Target, beta-lactamase hydrolase-like protein phosphatase-like domain-containing protein from Gammaproteobacteria: MPPIDIDTLNLPQQGHPLAGVVTAGQPSASQFSAIKAAGVSKVINLRPATEDAGFDEAAVVQGLGMEYQVIPVAGPGDLSMNTAKALDKALYEAGDAGVLIHCASSNRVGALLALRAAWCQGASDKAALALGEAGGLTKMMPMVQQMLAEHKKE

Starting binder: SEEEERRLRARIEGYAESIRELLKKVESEEMKEKAREMMEIYLSGDPNIDLNDAPLHMEFVEQMVMKAIREEEEERRRRGQ

Backbone model:
């Protein structure tokens, strides 16, 4: 994983939960050039199309030569094994590339990172929740705790 | 925007009303307390809350309560009601 120069970035709710991964809330359109310059080459956006960022994010990201992927999380059914696996695959395919994962405030990013850690990487629930918090999981923590608890019953 | 925020708050209030009605059907006091605490996160007026997350969170609480109702009904059937 190439280093991301995270000290050059001032993104909303910025986190660094994993080597080569920066997490955030919604960047402004003008921040993506700094994101590219910091060493990011792939952007994963968890916002569904129904959330309006106020600009064409795909066009901005791709115009700067970065890969762009949307894994939409709109409802609780989108926090699932399927989306955890999709994120896991996206990070695996990124390889050495620097990755930004974002939503509106990084809460959903932290949630999905926790589920990936627990369900795809074999982390304990405690370790998964700590990773999620490092990625921006705050107010949604009780919901993720319940999801992890319910998954153990299955 | 103010319009978007107003729409989100209306959705949150709609979920809260639905959940309160559903909780009348729940026997478990532990489940009632958990649902209320989780709901309060997004009803508290905390200015640091991202309202974009609130409908997802509230829908989860609603689903959790509906599941509890179904499980309690199934338990009553197993006991012969």
């Amino acid at each position: 994983m190439p280093p991301i120069d995270i000290d050059t970035l001032n993104l909303p709710q910025q986190g660094h939960p994993l080597a080569g991964v920066v997490t955030a809330g919604q960047p402004s359109a003008s921040q993506f050039s700094a994101i590219k310059a910091a060493g990011v080459s792939k952007v994963i956006n968890l916002r569904p199309a129904t959330e309006d960022a106020g600009f064409d994010e795909a066009a901005v990201v791709q115009g700067l030569g970065m890969e762009y992927q949307v894994i939409p999380v709109a409802g609780p059914g989108d926090l699932s094994m399927n989306t955890a696996k999709a994120l896991d695959k996206a990070l695996y395919e990124a390889g050495d590339a620097g990755v930004l994962i974002h939503c509106a405030s990084s809460n959903r990013v932290g949630a999905l990172l926790a589920l990936r850690a627990a369900w795809c990487q074999g982390a304990s629930d405690k370790a998964a929740l700590a990773l999620g918090e490092a990625g921006g999981l705050t107010k949604m923590m009780p919901m993720v705790q319940q999801m992890l608890a319910e998954h153990k019953k299955e | 925007s103010e319009e978007e925020e107003r729409r989100l708050r209306a959705r949150i209030e709609g979920y809260a009303e639905s959940i309160r009605e559903l909780l009348k059907k729940v026997e478990s006091e532990e489940m009632k307390e958990k649902a209320r605490e989780m709901m309060e996160i997004y009803l508290s007026g905390d200015p640091n809350i991202d309202l974009n997350d609130a409908p997802l969170h509230m829908e989860f609480v609603e689903q959790m309560v509906m599941k509890a109702i179904r499980e309690e009904e199934e338990e009553r059937r197993r006991r012969g009601q």

All structures and binding effects described here were computed rather than measured.

## Mutant 1

The binder received p.Asn52Asp, p.Leu56Lys and p.Phe60Leu, all in helix 3. Asn52 had touched target Ala104. Leu56 had nestled among target Ala74, Gly75, Pro76, Leu79, Arg108, Met140 and Met143, and Phe60 against target Pro76, Met143, Gln146 and Met147. For this mutant, predicted binding was far worse than for the starting binder, which remained the working design. No reliable binding geometry emerged. A charged lysine in a largely nonpolar pocket was a plausible cause, though not an isolated one.

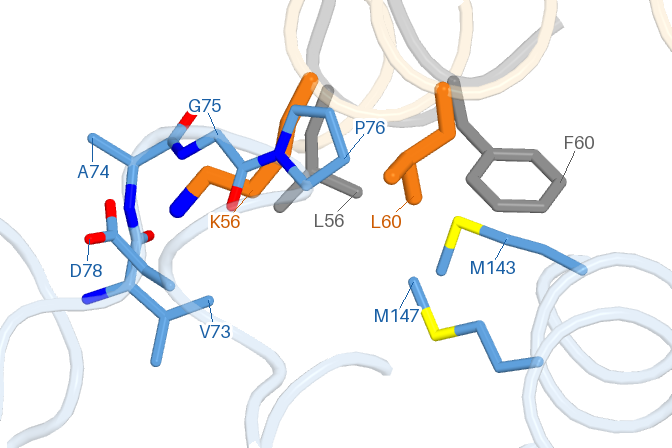
Binder p.Leu56Lys and p.Phe60Leu, overlaid on the earlier pose near target Pro76, Met143 and Met147, with old side chains gray, new ones orange and target residues blue. These views use one predicted model apiece and draw its polar contacts as dashes; the description keeps to bonds found in a majority of the models.

## Mutant 2

Mutations p.Leu56Phe, p.Glu59Asp and p.Phe60Leu altered binder residues that had all touched target Pro76. Introducing them greatly lowered predicted affinity. The binder could not be placed with confidence. Swapping leucine and phenylalanine preserved hydrophobicity, so shape may have mattered, as may the shorter acid.

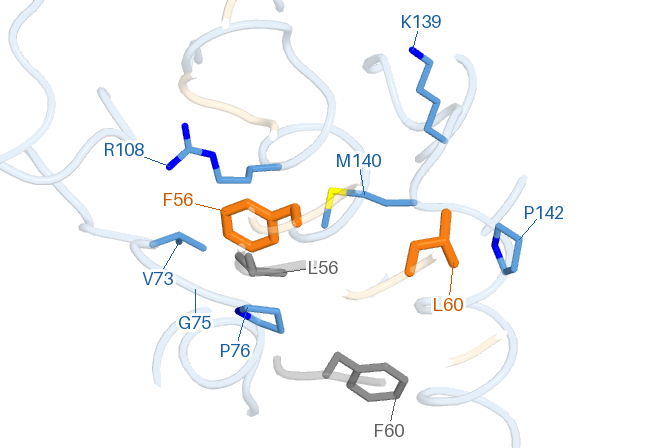
Binder p.Leu56Phe and p.Phe60Leu with target Val73, Pro76 and Met140.

## Mutant 3

This mutant combined p.Leu56Ile, p.His57Lys and p.Phe60Leu. Binder His57 had grazed target Lys139 and Met143, between the pocket-filling Leu56 and Phe60. There was reason to expect much weaker binding. The pose was again uncertain. Isoleucine branches nearer the backbone than leucine and may have fitted poorly, while Lys57 could have repelled target Lys139.

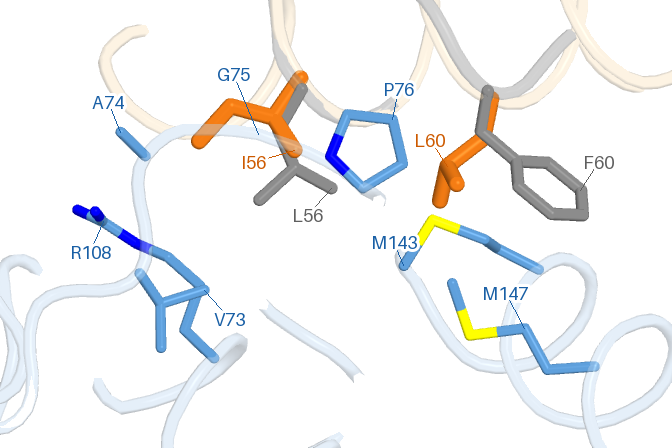
Binder p.Leu56Ile and p.Phe60Leu, overlaid on the earlier pose near target Pro76, Met143 and Met147.

## Mutant 4

The mutations were p.Asp50Ala, p.Glu59Ala and p.Gln63Gly. Binder loop residue Asp50 had hydrogen-bonded to target Ser105, including its backbone; Glu59 had rested on target Pro76, which Gln63 only brushed. The modelled interface bound far worse. Ala59 still met Pro76, but Ala50 hardly reached Ser105 and Gly63 made no lasting contact. Lost hydrogen bonds and a helix loosened by glycine were likely contributors.

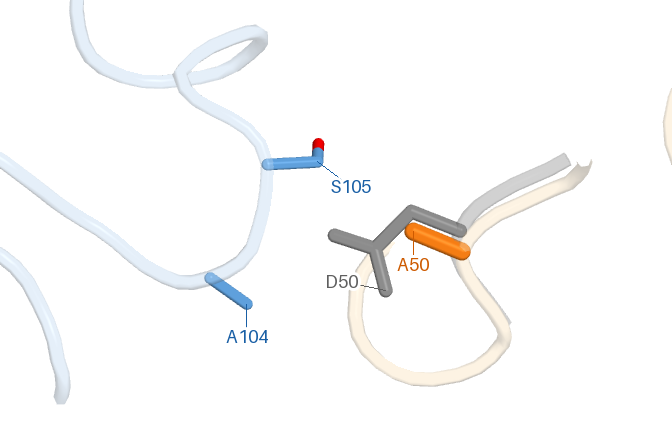
Binder p.Asp50Ala with target Ala104 and Ser105.

## Mutant 5

Mutations p.Glu33Lys and p.Lys34Leu in helix 2 accompanied p.His57Tyr. Binder Glu33 had lacked steady target contact, Lys34 had hydrogen-bonded to target Gln146, and His57 had skimmed target Lys139 and Met143. Introducing them raised predicted affinity, and this mutant became the working design.

Lys33 remained free of the target, Leu34 lay against Gln146, and Tyr57 settled on target Met140 and Met143. Binder Met38 also reached Gln146, and Tyr42 reached Lys139. A larger aromatic ring covering the methionines offered a reasonable explanation, although the credit could not be divided.

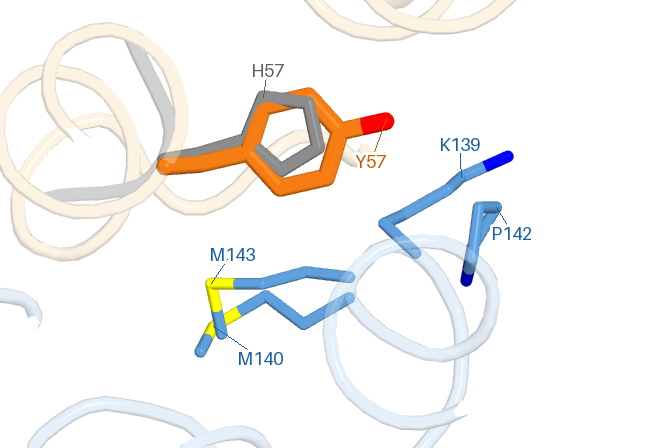
Binder p.His57Tyr with target Lys139, Met140 and Met143.

## Mutant 6

The working design received p.Glu37Asp, p.Leu56Met and p.Gln63Glu. Binder Glu37 had stayed clear of the target, Leu56 had touched target Ala74 through Pro76, Leu79 and Met143, and Gln63 had brushed Pro76. Binding was expected to be weaker. Met56 added target Val73, Arg108 and Met140 but lost Met143, while Asp37 and Glu63 behaved like their predecessors. Flexible methionine may have filled the pocket less snugly despite its reach.

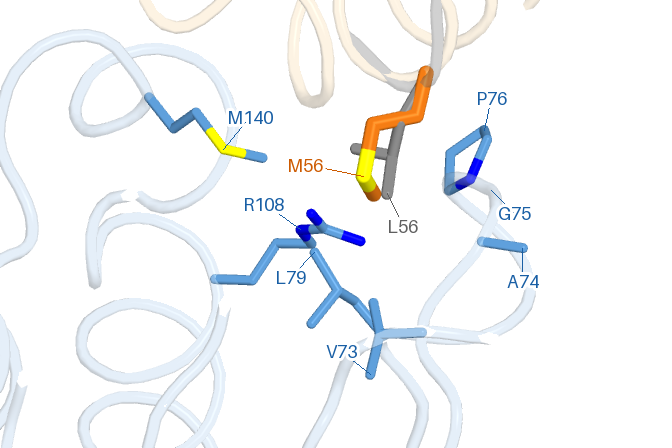
Binder p.Leu56Met with target Val73, Pro76, Arg108 and Met140.

## Mutant 7

Mutations p.Tyr42Val, p.Tyr57Lys and p.Phe60Tyr replaced aromatic binder residues. Tyr42 had leaned on target Lys139, Tyr57 on Met140 and Met143, and Phe60 on the patch around Met143 and Met147. Predicted binding was far worse for this mutant, and no dependable complex was obtained. Removing rings and bringing charge and a hydroxyl to the methionines probably disrupted hydrophobic packing.

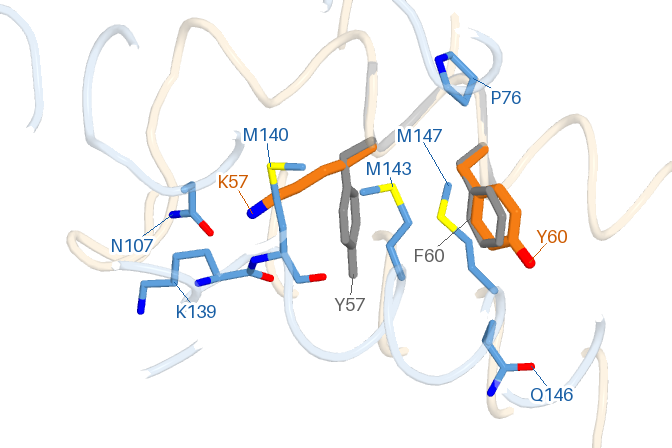
Binder p.Phe60Tyr and p.Tyr57Lys, overlaid on the earlier pose near target Met140, Met143 and Met147.

## Mutant 8

This mutant carried p.Arg11Glu, p.Glu37Asp and p.Asn52His. Of these binder residues, only Asn52 had consistently touched the target, at Glu51 and Ala104. Introducing the mutations left predicted affinity about the same, and they were not retained. His52 kept only Ala104. Binder Asp46 lost its salt bridge to target Lys139, and Asp50 its hydrogen bonds to target Ser105, suggesting that these links were individually dispensable or somehow compensated.

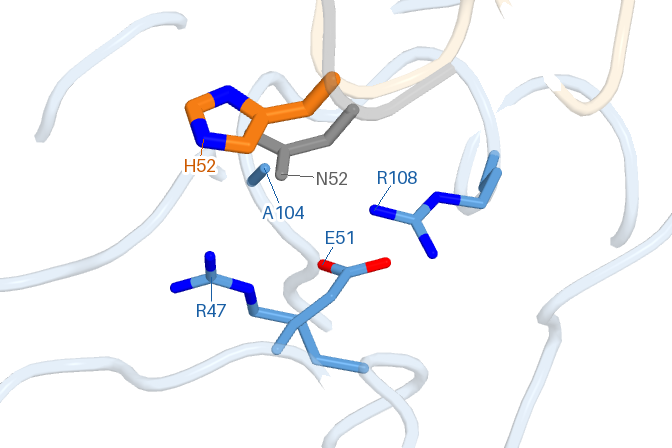
Binder p.Asn52His with target Glu51, Ala104 and Arg108.

## Mutant 9

Mutations p.Tyr42Arg, p.Asp46Ser and p.Leu56Phe were combined. Binder Tyr42 and Asp46 had held target Lys139 by packing and a salt bridge, respectively, while Leu56 had occupied the pocket beside target Pro76. Much weaker binding was expected.

Arg42 left the target and Ser46 scarcely met Lys139. Phe56 additionally reached target Val73, Arg108 and Met140, but binder Asp50 lost its hydrogen bonds and Met38 its contact with target Gln146. A less favorable charge around Lys139 and crowding by the ring could both have contributed.

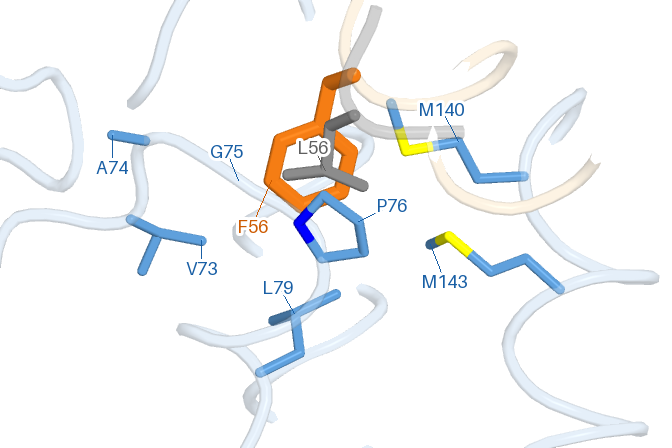
Binder p.Leu56Phe with target Val73, Pro76, Met140 and Met143.

## Mutant 10

The binder received p.Asp50Tyr, p.Asn52Asp and p.Leu56Asn. Asp50 had bonded to target Ser105, Asn52 had adjoined target Glu51 and Ala104, and Leu56 had filled its pocket. For this mutant, the computed interface bound far worse, with no trustworthy pose. Polar Asn56 probably suited the pocket badly, Asp52 may have repelled Glu51, and Tyr50 put bulk in place of a small acid.

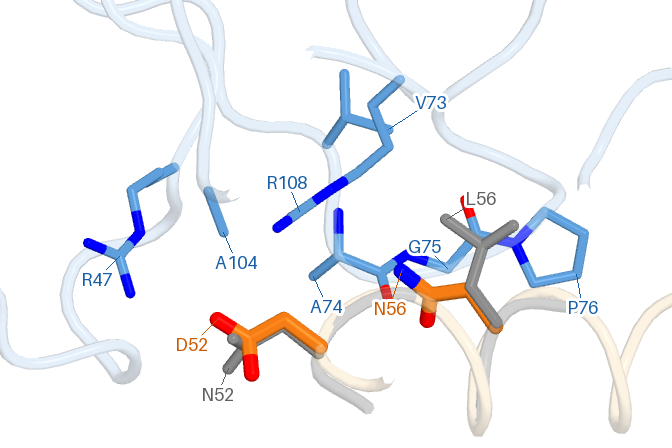
Binder p.Leu56Asn and p.Asn52Asp, overlaid on the earlier pose near target Pro76, Ala104 and Arg108.

## Mutant 11

The mutations were p.Ala10Gly, p.Asn52His and p.Pro55Val. Binder Asn52 had touched target Glu51 and Ala104; Ala10 and Pro55 had made no stable target contact. Introducing them raised predicted affinity, and this mutant became the working design.

His52 touched Glu51, while Gly10 and Val55 stayed off the target. Binder Asp50 exchanged target Ser105 for Ala104 and a salt bridge to target Arg108, which Leu56 also touched. Because His52 had brought no gain in mutant 8, replacing the proline may have helped by letting helix 3 and the preceding loop resettle, but this was not tested separately.

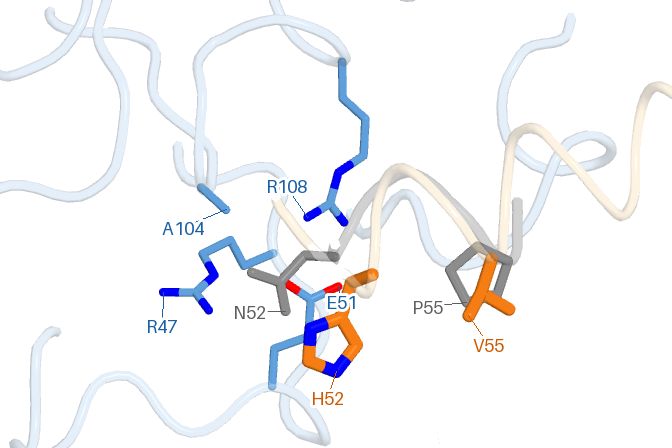
Binder p.Asn52His and p.Pro55Val with target Glu51, Ala104 and Arg108.

## Mutant 12

Mutations p.Leu56Phe, p.Glu59Gln and p.Phe60Leu changed the binder residues surrounding target Pro76; Phe60 had also covered target Met143, Gln146 and Met147. There was reason to expect much weaker binding.

Gln59 kept Pro76, but Phe56 lost Pro76 and Met143 while reaching target Val73, Leu79 and Met140. Leu60 fell short of Gln146 and Met147, and the salt bridge from binder Asp50 disappeared. New contacts from binder Val61 and Gln63 apparently did not offset the poorer fit.

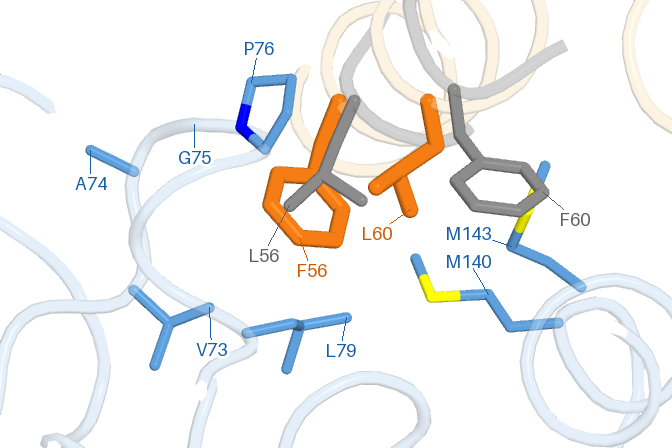
Binder p.Leu56Phe and p.Phe60Leu with target Val73, Pro76 and Met143.

## Mutant 13

This mutant carried p.Leu56Phe, p.Phe60Tyr and p.Lys67His. Binder Leu56 and Phe60 had shared target Pro76 and Met143, and Lys67 had formed a salt bridge with target Glu150. The modelled interface bound worse.

Phe56 spread further across the pocket, Tyr60 kept the phenylalanine's partners, and His67 hydrogen-bonded to Glu150. Binder Tyr42 gained target Met140, but Asp50 lost its bridge to target Arg108. Lost charge pairing may have outweighed the wider packing.

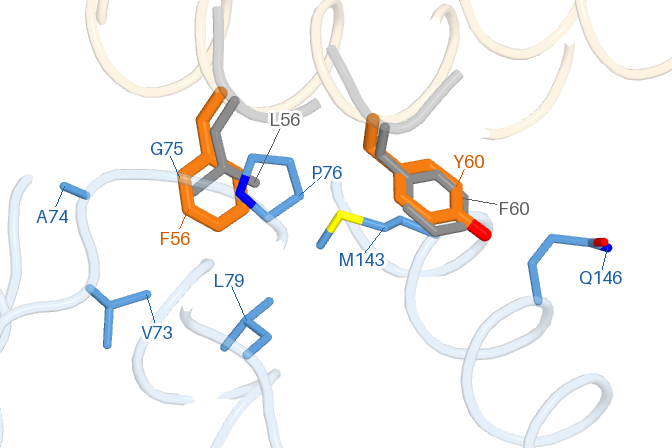
Binder p.Leu56Phe and p.Phe60Tyr with target Pro76, Met143 and Gln146.

## Mutant 14

Mutations p.Asp50Glu, p.Tyr57Phe and p.Glu71Gln were made together. Binder Asp50 had paired with target Arg108, Tyr57 had covered target Met140 and Met143, and Glu71 had lain near the like-charged target Glu150. Predicted affinity stayed about the same, and the working design was kept.

Phe57 retained both methionines, suggesting that the hydroxyl was unnecessary. Glu50 kept the salt bridge but approached target Glu51, whereas Gln71 removed a repulsion; these effects may have cancelled.

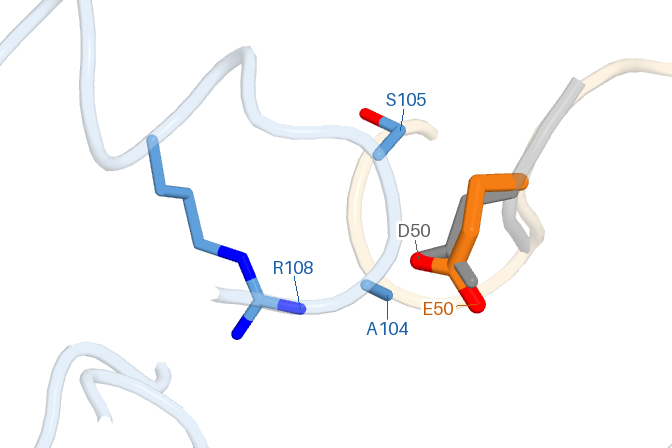
Binder p.Asp50Glu with target Ala104, Ser105 and Arg108.

## Mutant 15

The binder received p.Glu13Met and p.Lys25Gln in helix 1 and p.Ser44Asn in helix 2, all at positions without steady target contact. Binding was expected to be neither stronger nor weaker, and the mutations were not adopted. The new residues also stayed outside the interface, which probably explained their lack of effect.

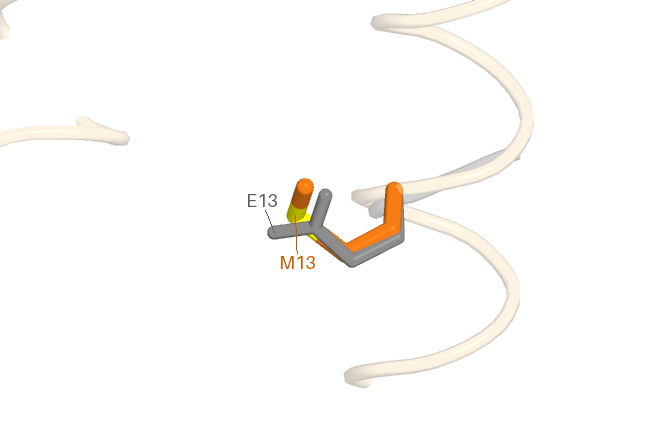
Binder p.Glu13Met, with no target residue near enough to draw.

## Mutant 16

The mutations were p.Ile41Val, p.His52Tyr and p.Lys67Arg. Binder Ile41 had touched target Lys139 and Pro142, His52 had touched target Glu51, and Lys67 had paired with target Glu150. The computed interface bound much as before, so the working design stood. Val41 lost Pro142, Tyr52 kept Glu51, and Arg67 only grazed Glu150. These peripheral contacts seemed forgiving, though a new contact between binder Leu56 and target Met140 may have compensated.

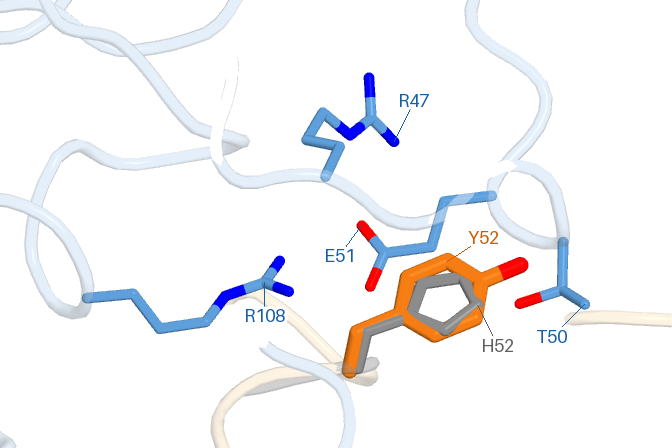
Binder p.His52Tyr with target Arg47, Glu51 and Arg108.

## Mutant 17

This mutant combined p.Met38Phe, p.Glu59Leu and p.Met64Asn. Binder Met38 had lain along target Pro142, Met143 and Gln146, Glu59 against Pro76, and Met64 against Gln146. Introducing the mutations sharply lowered predicted affinity. The binder's position was unresolved, so contacts offered no explanation. Rigid Phe38 may have crowded the target helix, and Asn64 removed nonpolar surface.

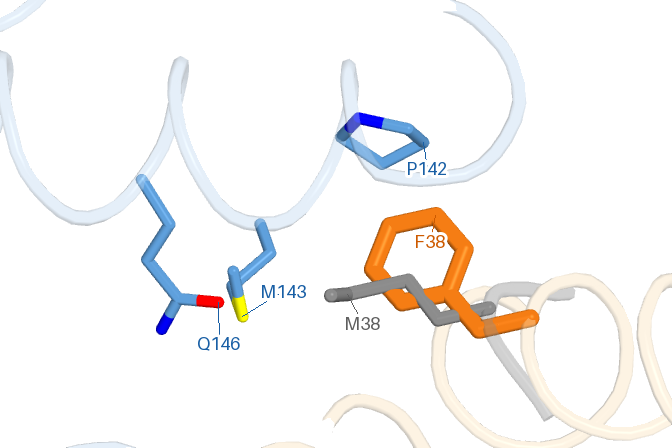
Binder p.Met38Phe with target Pro142, Met143 and Gln146.

## Mutant 18

The binder received p.Asp50Glu, p.Asp53Asn and p.Glu59Tyr. Both aspartates had formed salt bridges with target Arg108, Asp53 had also hydrogen-bonded to target Ser105 and touched Met140, and Glu59 had met target Pro76. Much weaker binding was expected, and no credible pose was found. Since mutant 14 had tolerated Glu50, the lost charge at position 53 or the bulk of Tyr59 was the likelier cause.

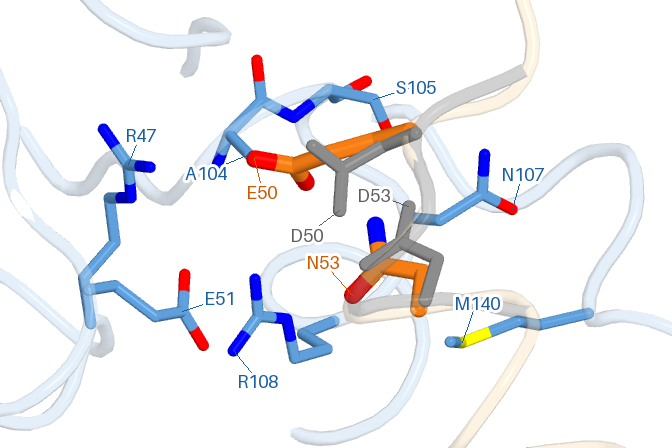
Binder p.Asp53Asn and p.Asp50Glu, overlaid on the earlier pose near target Glu51, Ser105 and Arg108.

## Final design and target preferences

The best design overall was mutant 11, carrying p.Ala10Gly, p.Glu33Lys, p.Lys34Leu, p.Asn52His, p.Pro55Val and p.His57Tyr. It had a confidently modelled interface and was predicted to bind far better than the starting binder.

Final binder: SEEEERRLRGRIEGYAESIRELLKKVESEEMKKLAREMMEIYLSGDPNIDLHDAVLYMEFVEQMVMKAIREEEEERRRRGQ

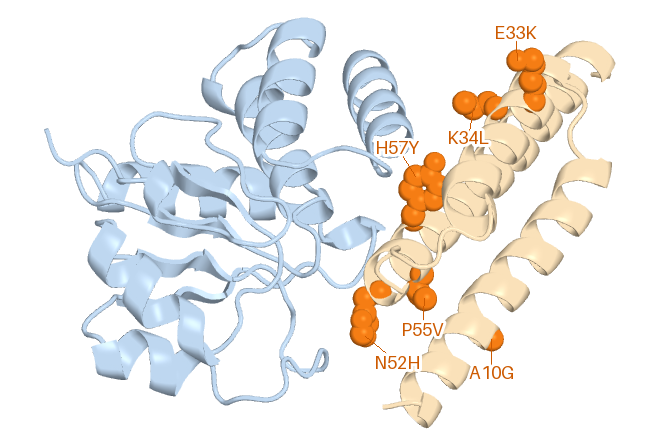
The final complex, with the target pale blue, the binder pale orange and side chains differing from the start as orange spheres.

The predictions favored a closely fitted hydrophobic center on binder helix 3: leucine at 56 beside target Ala74 through Pro76, phenylalanine at 60 against target Pro76, Met143 and Met147, and tyrosine or phenylalanine at 57 over target Met140 and Met143. Every mutant altering 56 or 60 fared worse, although each carried other mutations. Binder Leu34, Met38 and Met64 extended the packing to target Gln146.

Around this center, the predictions favored acids at binder positions 50 and 53 facing target Arg108, and Tyr42 and Asp46 beside target Lys139. Binder positions 41, 52 and 67 accepted some variation. Changes associated with poorer predicted binding, and so best avoided, included polar or reshaped side chains at 56, a smaller one at 60, lysine at 57, replacement of Glu59, and loss of the acids facing target Arg108.